# Mutating a nanobody against a Rhodococcus winged helix-turn-helix regulator

The surface that the nanobody covers is mostly loop, bordered by helix and a little strand, and mixes nonpolar side chains with polar and acidic ones. It belongs to a winged helix-turn-helix transcriptional regulator from Rhodococcus.

Target sequence: MAYKYEAVATDLQHRMTWNEWAVGDQLPGIHELAAHYAVSPSVVKDAQEVLRKEGFIETRQGRGSFVVSIPEPGDMTLGIRRHLEAIRADLAEARDAVVRAERRLAELSETIV

Starting nanobody (VHH) sequence: EVKLVESGGGLVQPGGSLRLSCAASGRTLSYYQSGWYRQTPGKQRDLVAGISRRGITYYGDSVKGRFTISRDNTKNTVYLQMNSLKPEDTAVYYCAAFYNNRETRTTERYWGQGTQVTVSS

The two are predicted to dock like this:
Amino acid sequence: MAYKYEAVATDLQHRMTWNEWAVGDQLPGIHELAAHYAVSPSVVKDAQEVLRKEGFIETRQGRGSFVVSIPEPGDMTLGIRRHLEAIRADLAEARDAVVRAERRLAELSETIV
Amino acid sequence: EVKLVESGGGLVQPGGSLRLSCAASGRTLSYYQSGWYRQTPGKQRDLVAGISRRGITYYGDSVKGRFTISRDNTKNTVYLQMNSLKPEDTAVYYCAAFYNNRETRTTERYWGQGTQVTVSS
């Protein structure tokens, strides 16, 4: 884990995966979770945002965060999606480099006639 | 629905072994994610070991290497083999079965009645 909020998000996902909370259950509040993990409330907020973006929780104004979907055991969406995005970015960079090299080859070929 | 009945609890000396069984009736356990949980008085129910529908296993840190979860679909039973038992393993052990329906976003949850495990000299 590179960042504290990712470690918290991963642990919350494991706790959900093994049904510490079921669909419809309210998560502990931000301050309770911050105390549990010994982190700042902003780290908990960032962790919850990861879970929200993955579709596992939703926030209901004035009522807190609720479980809306439970990941399957072995579901690596939190880590895999981020790695896939990084790999796609690397591939796009490589494709651009190939295109530039091909353009240069074509330009030089025109000068050889 | 599924009904779960635990058995195999009892009194055992430190270092000893027990095998817990969780027999299911109604629906096959292969339809469910299953697990063993334990609870001491005044504390939350803790996950001990889990087994997914596809057979992926999980173990709590305090029992990893000592406990083994398994499922026999022909007997519709989930087992917890507990080796190298310690006094801190003393608890009521519960079998549970869960099905998370991703289409309806609902969870079916079933619990057994619990079986007492006591580890003392």

However reasonable they look, all structures and binding outcomes here are computed, not measured. Each design applies mutations chosen by a script to the best design so far, called the incumbent. CDR1 to CDR3 are the nanobody's variable loops.

## 1. Q33->M

Q33->M, in CDR1, leaves predicted binding about the same, and the starting design remains the incumbent. Neither version can be placed reliably on the target, so there are no dependable contacts to compare.

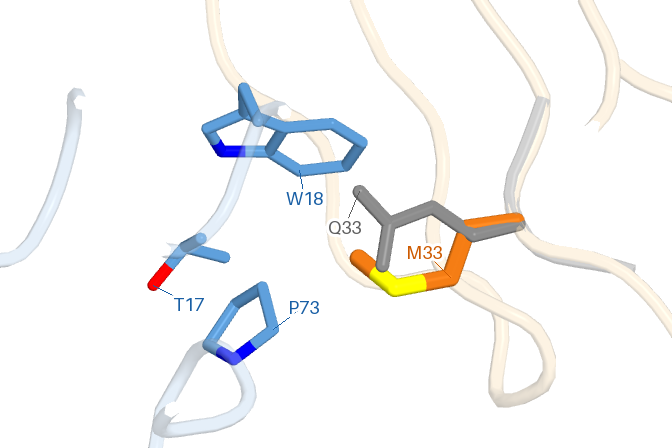
Q33->M near target T17, W18 and P73, with the old binder laid onto the new pose, the old side chain gray, the new one orange and target residues blue. The close-ups each come from a single predicted structure, whose polar contacts are dashed; the discussion ignores those that don't recur across predictions.

## 2. Y58->G/T107->S

Y58->G/T107->S gives a better predicted binder, which becomes the incumbent. The nanobody now takes a defined position, with S107 in CDR3 resting against target V23 and G58 in CDR2 grazing target W18. Both mutations remove bulk, which may let the loops approach the target, but their contributions cannot be separated.

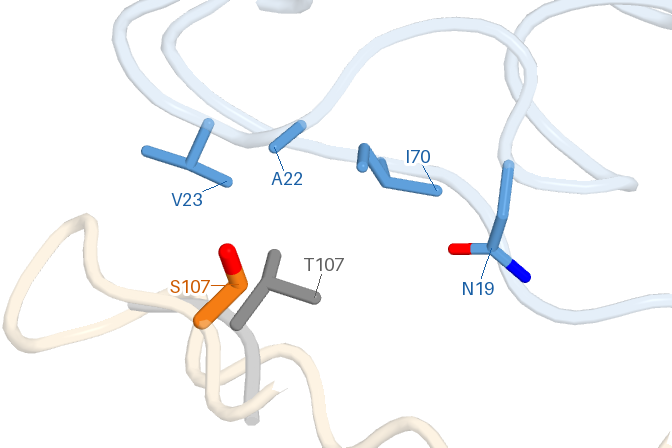
T107->S beside target N19, A22, V23 and I70.

## 3. R102->N

R102->N, in CDR3, has essentially no predicted effect and is not kept. The arginine lies against target F56 and hydrogen-bonds to target S69, whereas the asparagine leans on S69 and bonds to the backbone of target I70. Binder N100 and S107 gain hydrogen bonds to the target V23 backbone, while binder Q33 and R109 lose theirs to target N19. The gains and losses may cancel.

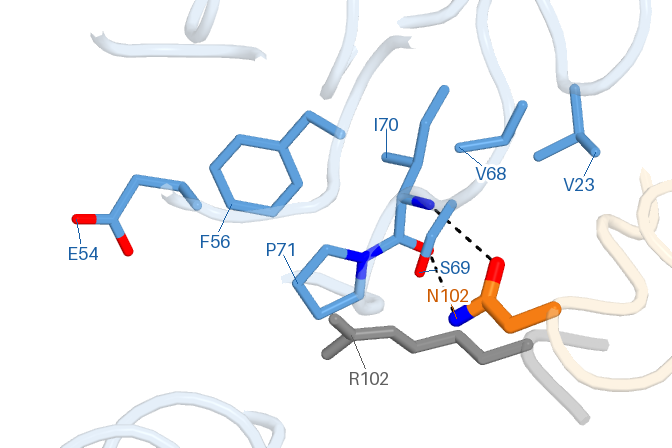
R102->N among target residues including F56, S69 and I70.

## 4. G58->T/F98->S

With G58->T/F98->S, the design is expected to be a weaker binder, and the incumbent stands. Binder G58 skims target W18 and F98, in CDR3, contacts target N19, but the mutant has no reliable placement. Either added bulk at 58 or loss of the ring at 98 could be responsible.

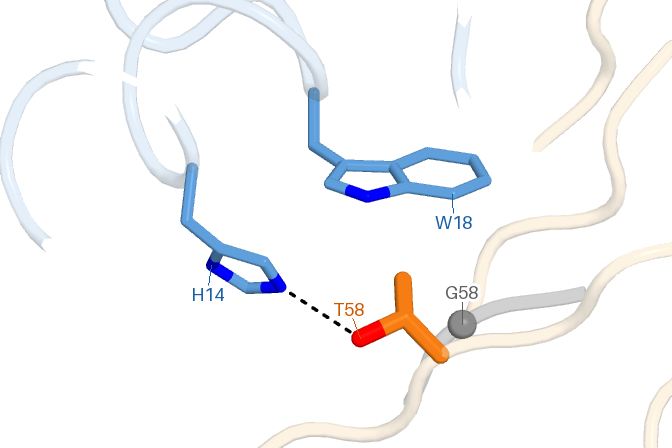
G58->T next to target H14 and W18.

## 5. S107->W

S107->W makes the modelled interaction weaker and is dropped. The serine sits against target V23, while the tryptophan version finds no convincing pose. A large indole ring probably lacks room so close to this target loop.

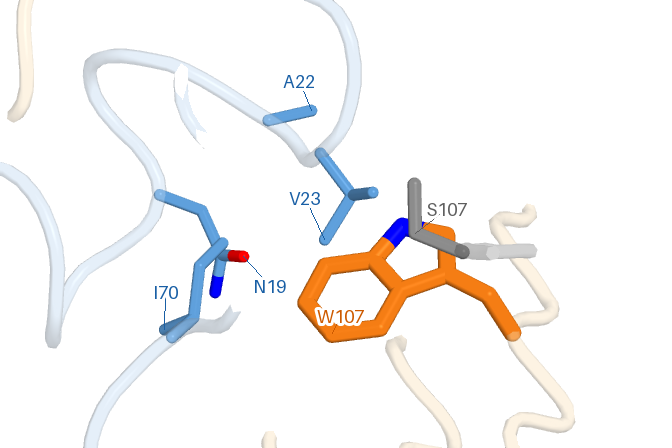
S107->W with target N19, A22, V23 and I70.

## 6. T106->W

The predicted effect of T106->W is negative, so the incumbent keeps its threonine. This CDR3 residue only brushes target V23, yet its replacement leaves the docking uncertain. So slight a contact does not explain the loss, though tryptophan might alter the shape of the loop.

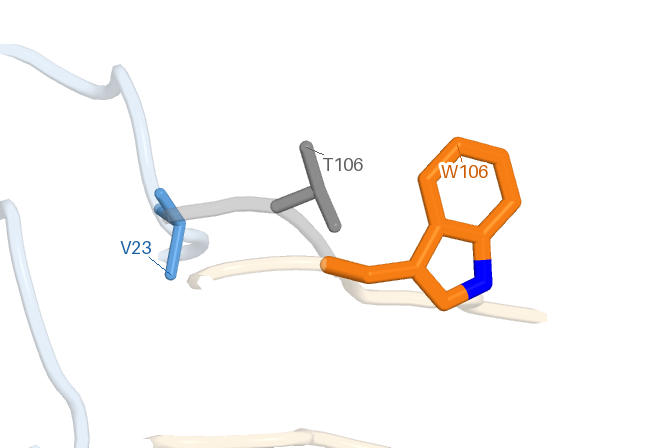
T106->W near target V23.

## 7. Q33->M/I56->N

Q33->M/I56->N yields a poorer predicted binder, and neither mutation is retained. Binder Q33 hydrogen-bonds to target N19 and touches target P73; methionine keeps the proline contact and adds target W18, but gives up the bond. In CDR2, I56 also rests on P73, whereas N56 meets target G74 instead. Farther off, binder R105 and S107 lose their packing against target V68 and V23, respectively. A polar amide may suit the proline ring less well than isoleucine does, but this design isolates neither mutation.

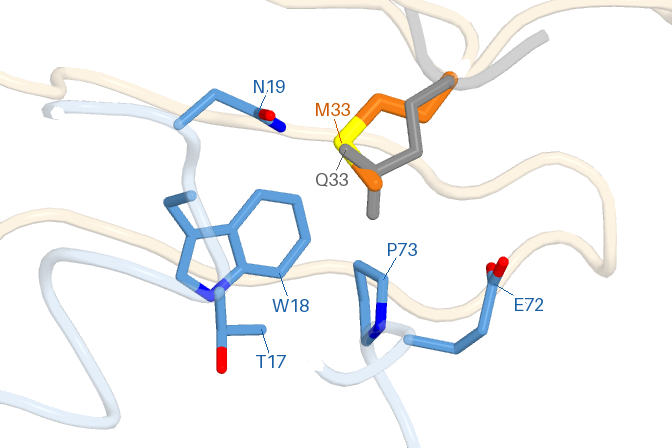
Q33->M surrounded by target T17, W18, N19, E72 and P73.

## 8. G50->M/I56->L

After G50->M/I56->L, both in CDR2, the nanobody is less likely to bind, by the model, and the incumbent stays. Binder G50 makes glancing contact with target W18 and I56 lies on target P73; the mutant cannot be confidently positioned. Methionine may crowd the tryptophan, or leucine's different branching may fit the proline poorly.

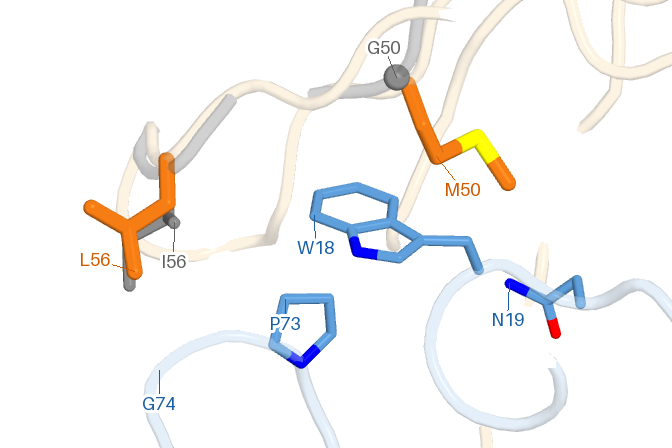
G50->M/I56->L with target W18, N19, P73 and G74.

## 9. F98->L

The modelled interaction gets weaker with F98->L, which is discarded. Phenylalanine presses against target N19, while leucine leaves no trustworthy pose. A nonpolar side chain alone is apparently not enough beside this target amide.

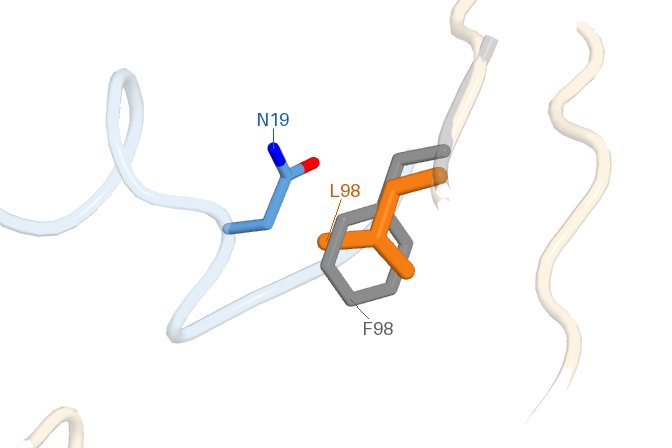
F98->L beside target N19.

## 10. S107->N

S107->N produces a far poorer predicted binder, so serine remains. Its contact with target V23 gives way to a complex too uncertain to interpret. Asparagine is polar like serine but larger, which suggests that polarity cannot substitute for a compact fit.

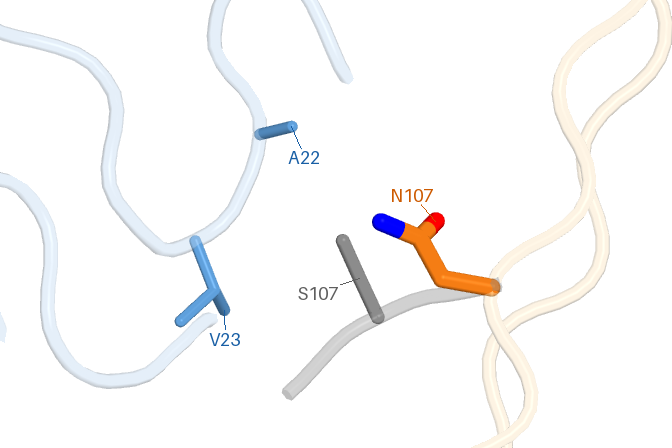
S107->N next to target A22 and V23.

## 11. T57->I

With T57->I, in CDR2, the design is about as likely to bind as before, by the model, and the incumbent is unchanged. Both side chains only just reach target W18. Exchanging a hydroxyl for more hydrocarbon probably matters little at the edge of the interface.

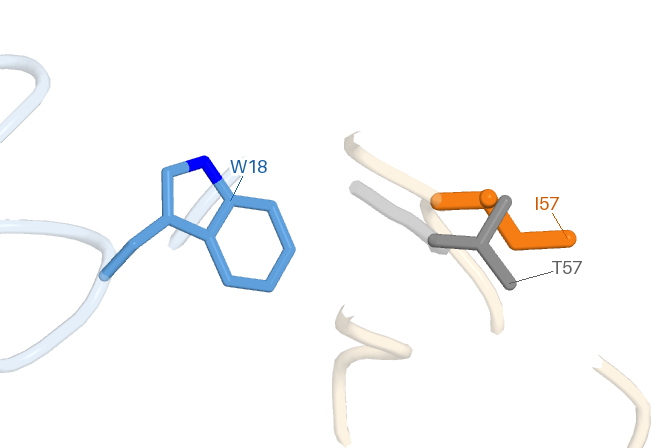
T57->I near target W18.

## 12. Q33->V

The predicted effect of Q33->V is neutral, and glutamine is retained. Valine loses the hydrogen bond to target N19, keeps contact with target P73 and adds target W18, while binder I56 comes away from P73. The new nonpolar contact may offset these losses, and the hydrogen bond appears dispensable.

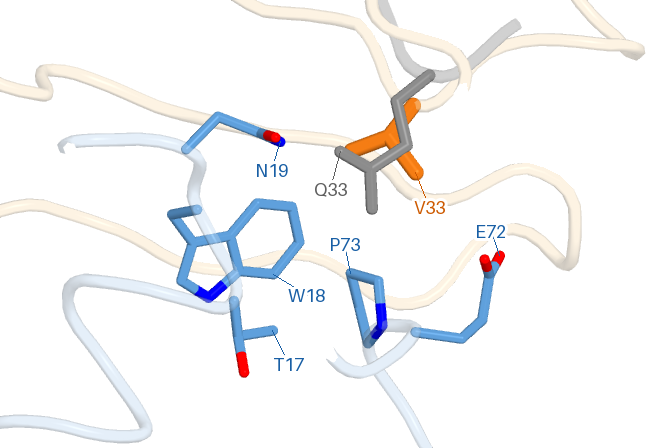
Q33->V among target T17, W18, N19, E72 and P73.

## 13. S52->V

S52->V, in CDR2, is expected to give a weaker binder and is set aside. Serine touches target P73, and valine touches both P73 and target W18. Binder R54 gains a hydrogen bond to the P73 backbone, but binder Q33 loses its contact with that proline. These contacts do not clearly account for the decline.

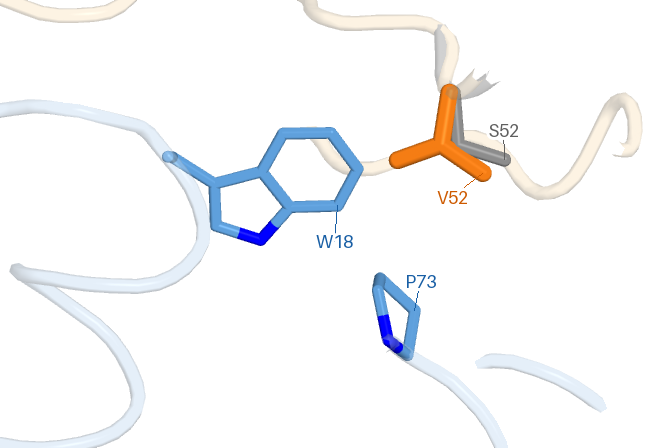
S52->V with target W18 and P73, the old binder laid onto the new pose.

## 14. I56->V/G58->E

I56->V/G58->E leaves the modelled interaction about as strong as before, and the incumbent holds. Where I56 rests on target P73, the shorter valine merely skims target W18, P73 and G74. Binder E58 goes beyond glycine's faint contact, lying against target H14 and W18 and hydrogen-bonding to the histidine. A gain at 58 may balance a loss at 56, and glycine does not seem essential at 58.

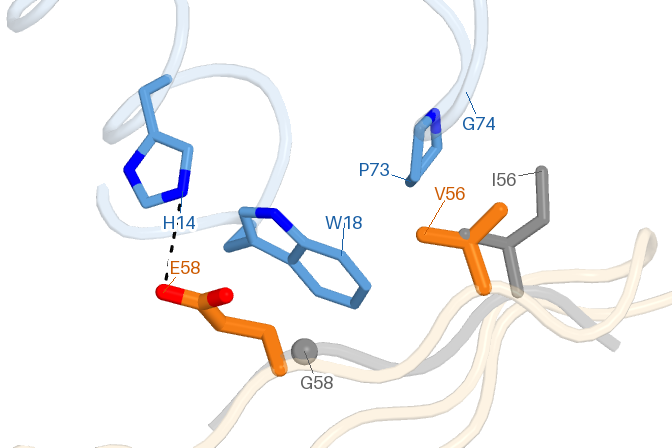
I56->V/G58->E beside target H14, W18, P73 and G74.

## 15. F98->T

F98->T is expected to make a stronger binder, and it joins G58 and S107 in the incumbent. Like phenylalanine, threonine contacts target N19. Binder Y37 now reaches N19 too, and binder S52 meets target W18. Against this, binder Q33 loses its hydrogen bond to N19, binder R109 leaves target A22, and binder D46 comes near the like-charged target E20.

A smaller residue may let its neighbors close around the target loop. Size alone seems insufficient, since leucine fares poorly, as does serine when paired with G58->T. Threonine's particular combination of branching and a hydroxyl may be what suits the site.

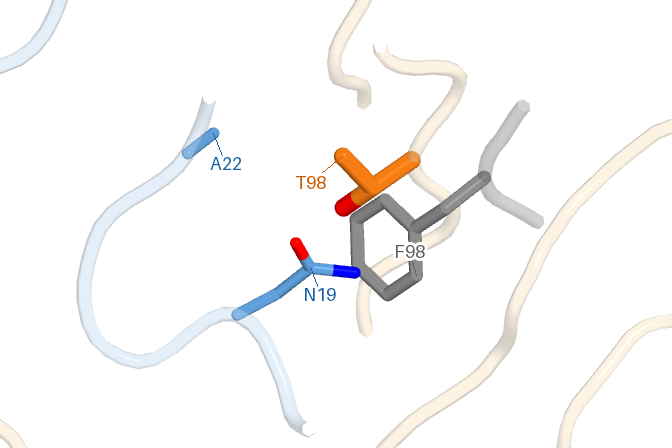
F98->T near target N19 and A22.

## 16. R102->N

R102->N, now made alongside T98, has a positive predicted effect and is carried forward. Here the arginine only lies against target S69. Asparagine preserves that contact and adds a hydrogen bond to the target I70 backbone, although a backbone-to-backbone bond between binder S107 and target V23 is lost. In design 3, arginine also has a contact with target F56 and a hydrogen bond to S69 to give up, which may explain why the same exchange is neutral there.

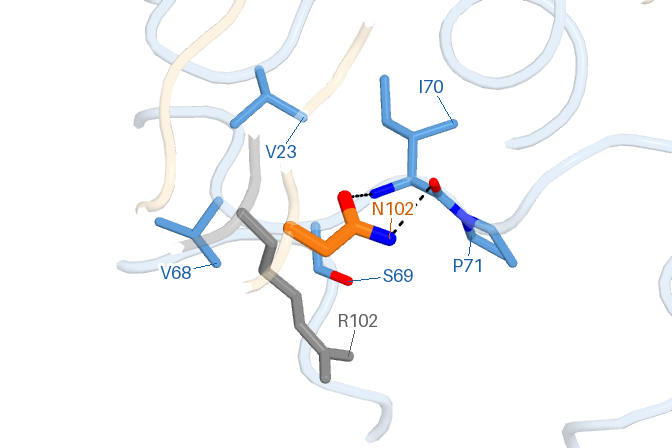
R102->N with target V23, V68, S69, I70 and P71.

## 17. N102->D

Predicted binding hardly moves with N102->D, and the incumbent keeps asparagine. Aspartate still sits against target S69 and hydrogen-bonds to it, in place of the bond to the target I70 backbone. The two similarly shaped side chains appear to trade one polar contact for another.

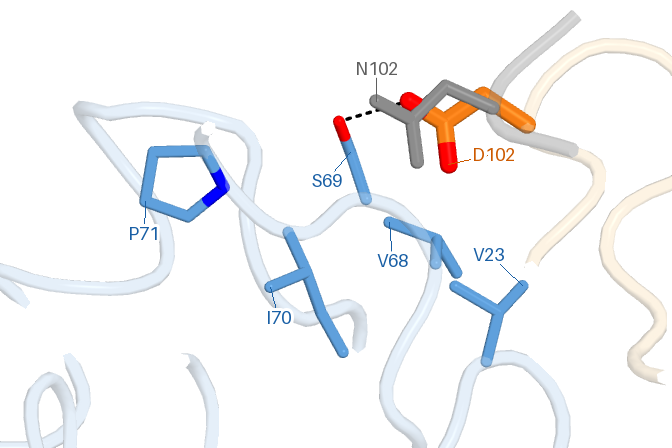
N102->D beside target V23, V68, S69, I70 and P71.

## 18. S107->F

S107->F makes the nanobody far less likely to bind, by the model, and is rejected. Serine nestles against target V23 and hydrogen-bonds to its backbone, whereas the mutant has no dependable pose. A phenyl ring cannot form that bond and is probably too large, although size alone does not explain why tryptophan costs less in design 5.

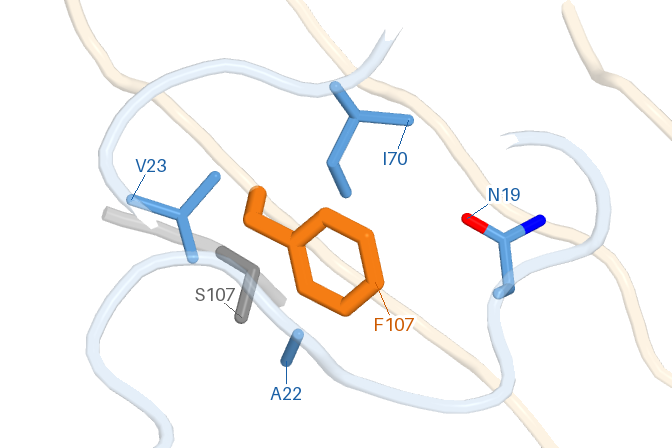
S107->F near target N19, A22, V23 and I70.

## What the target wants from a binder

The best design overall is design 16, which carries Y58->G/F98->T/R102->N/T107->S. It is a far better predicted binder than the start, with an interface modelled at moderate confidence.

Final sequence: EVKLVESGGGLVQPGGSLRLSCAASGRTLSYYQSGWYRQTPGKQRDLVAGISRRGITGYGDSVKGRFTISRDNTKNTVYLQMNSLKPEDTAVYYCAATYNNNETRTSERYWGQGTQVTVSS

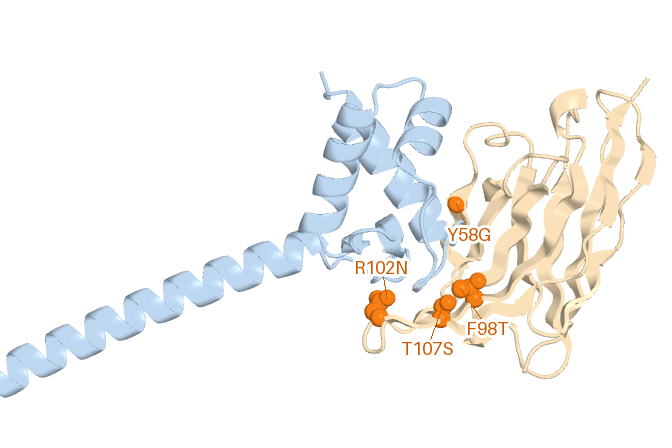
The whole final complex, with the target pale blue, the binder pale orange and side chains that differ from the start as orange spheres.

The modelled interface centers on the target stretch from W18 to V23 and on target P73. Binder Q33, L47, S52 and I56 gather around W18, with S52 and I56 also covering P73, while binder Q33, Y37, T98, N100 and R109 engage target N19. Binder arginines R53, R105 and R109 form salt bridges with target E72, E58 and D25, respectively, though no mutation tests them.

On the binder, the predictions favor a compact serine at 107 against target V23, threonine at 98 against target N19 and, with T98 present, a short hydrogen-bonding asparagine or aspartate at 102 beside target S69. They accept glutamine or valine at 33, threonine or isoleucine at 57, and at 58 either glycine or, together with V56, glutamate. They disfavor larger side chains at 107, tryptophan at 106, leucine at 98 and valine at 52. On the weaker evidence of paired mutations, they also favor keeping glycine at 50 and a nonpolar isoleucine at 56, facing target W18 and P73.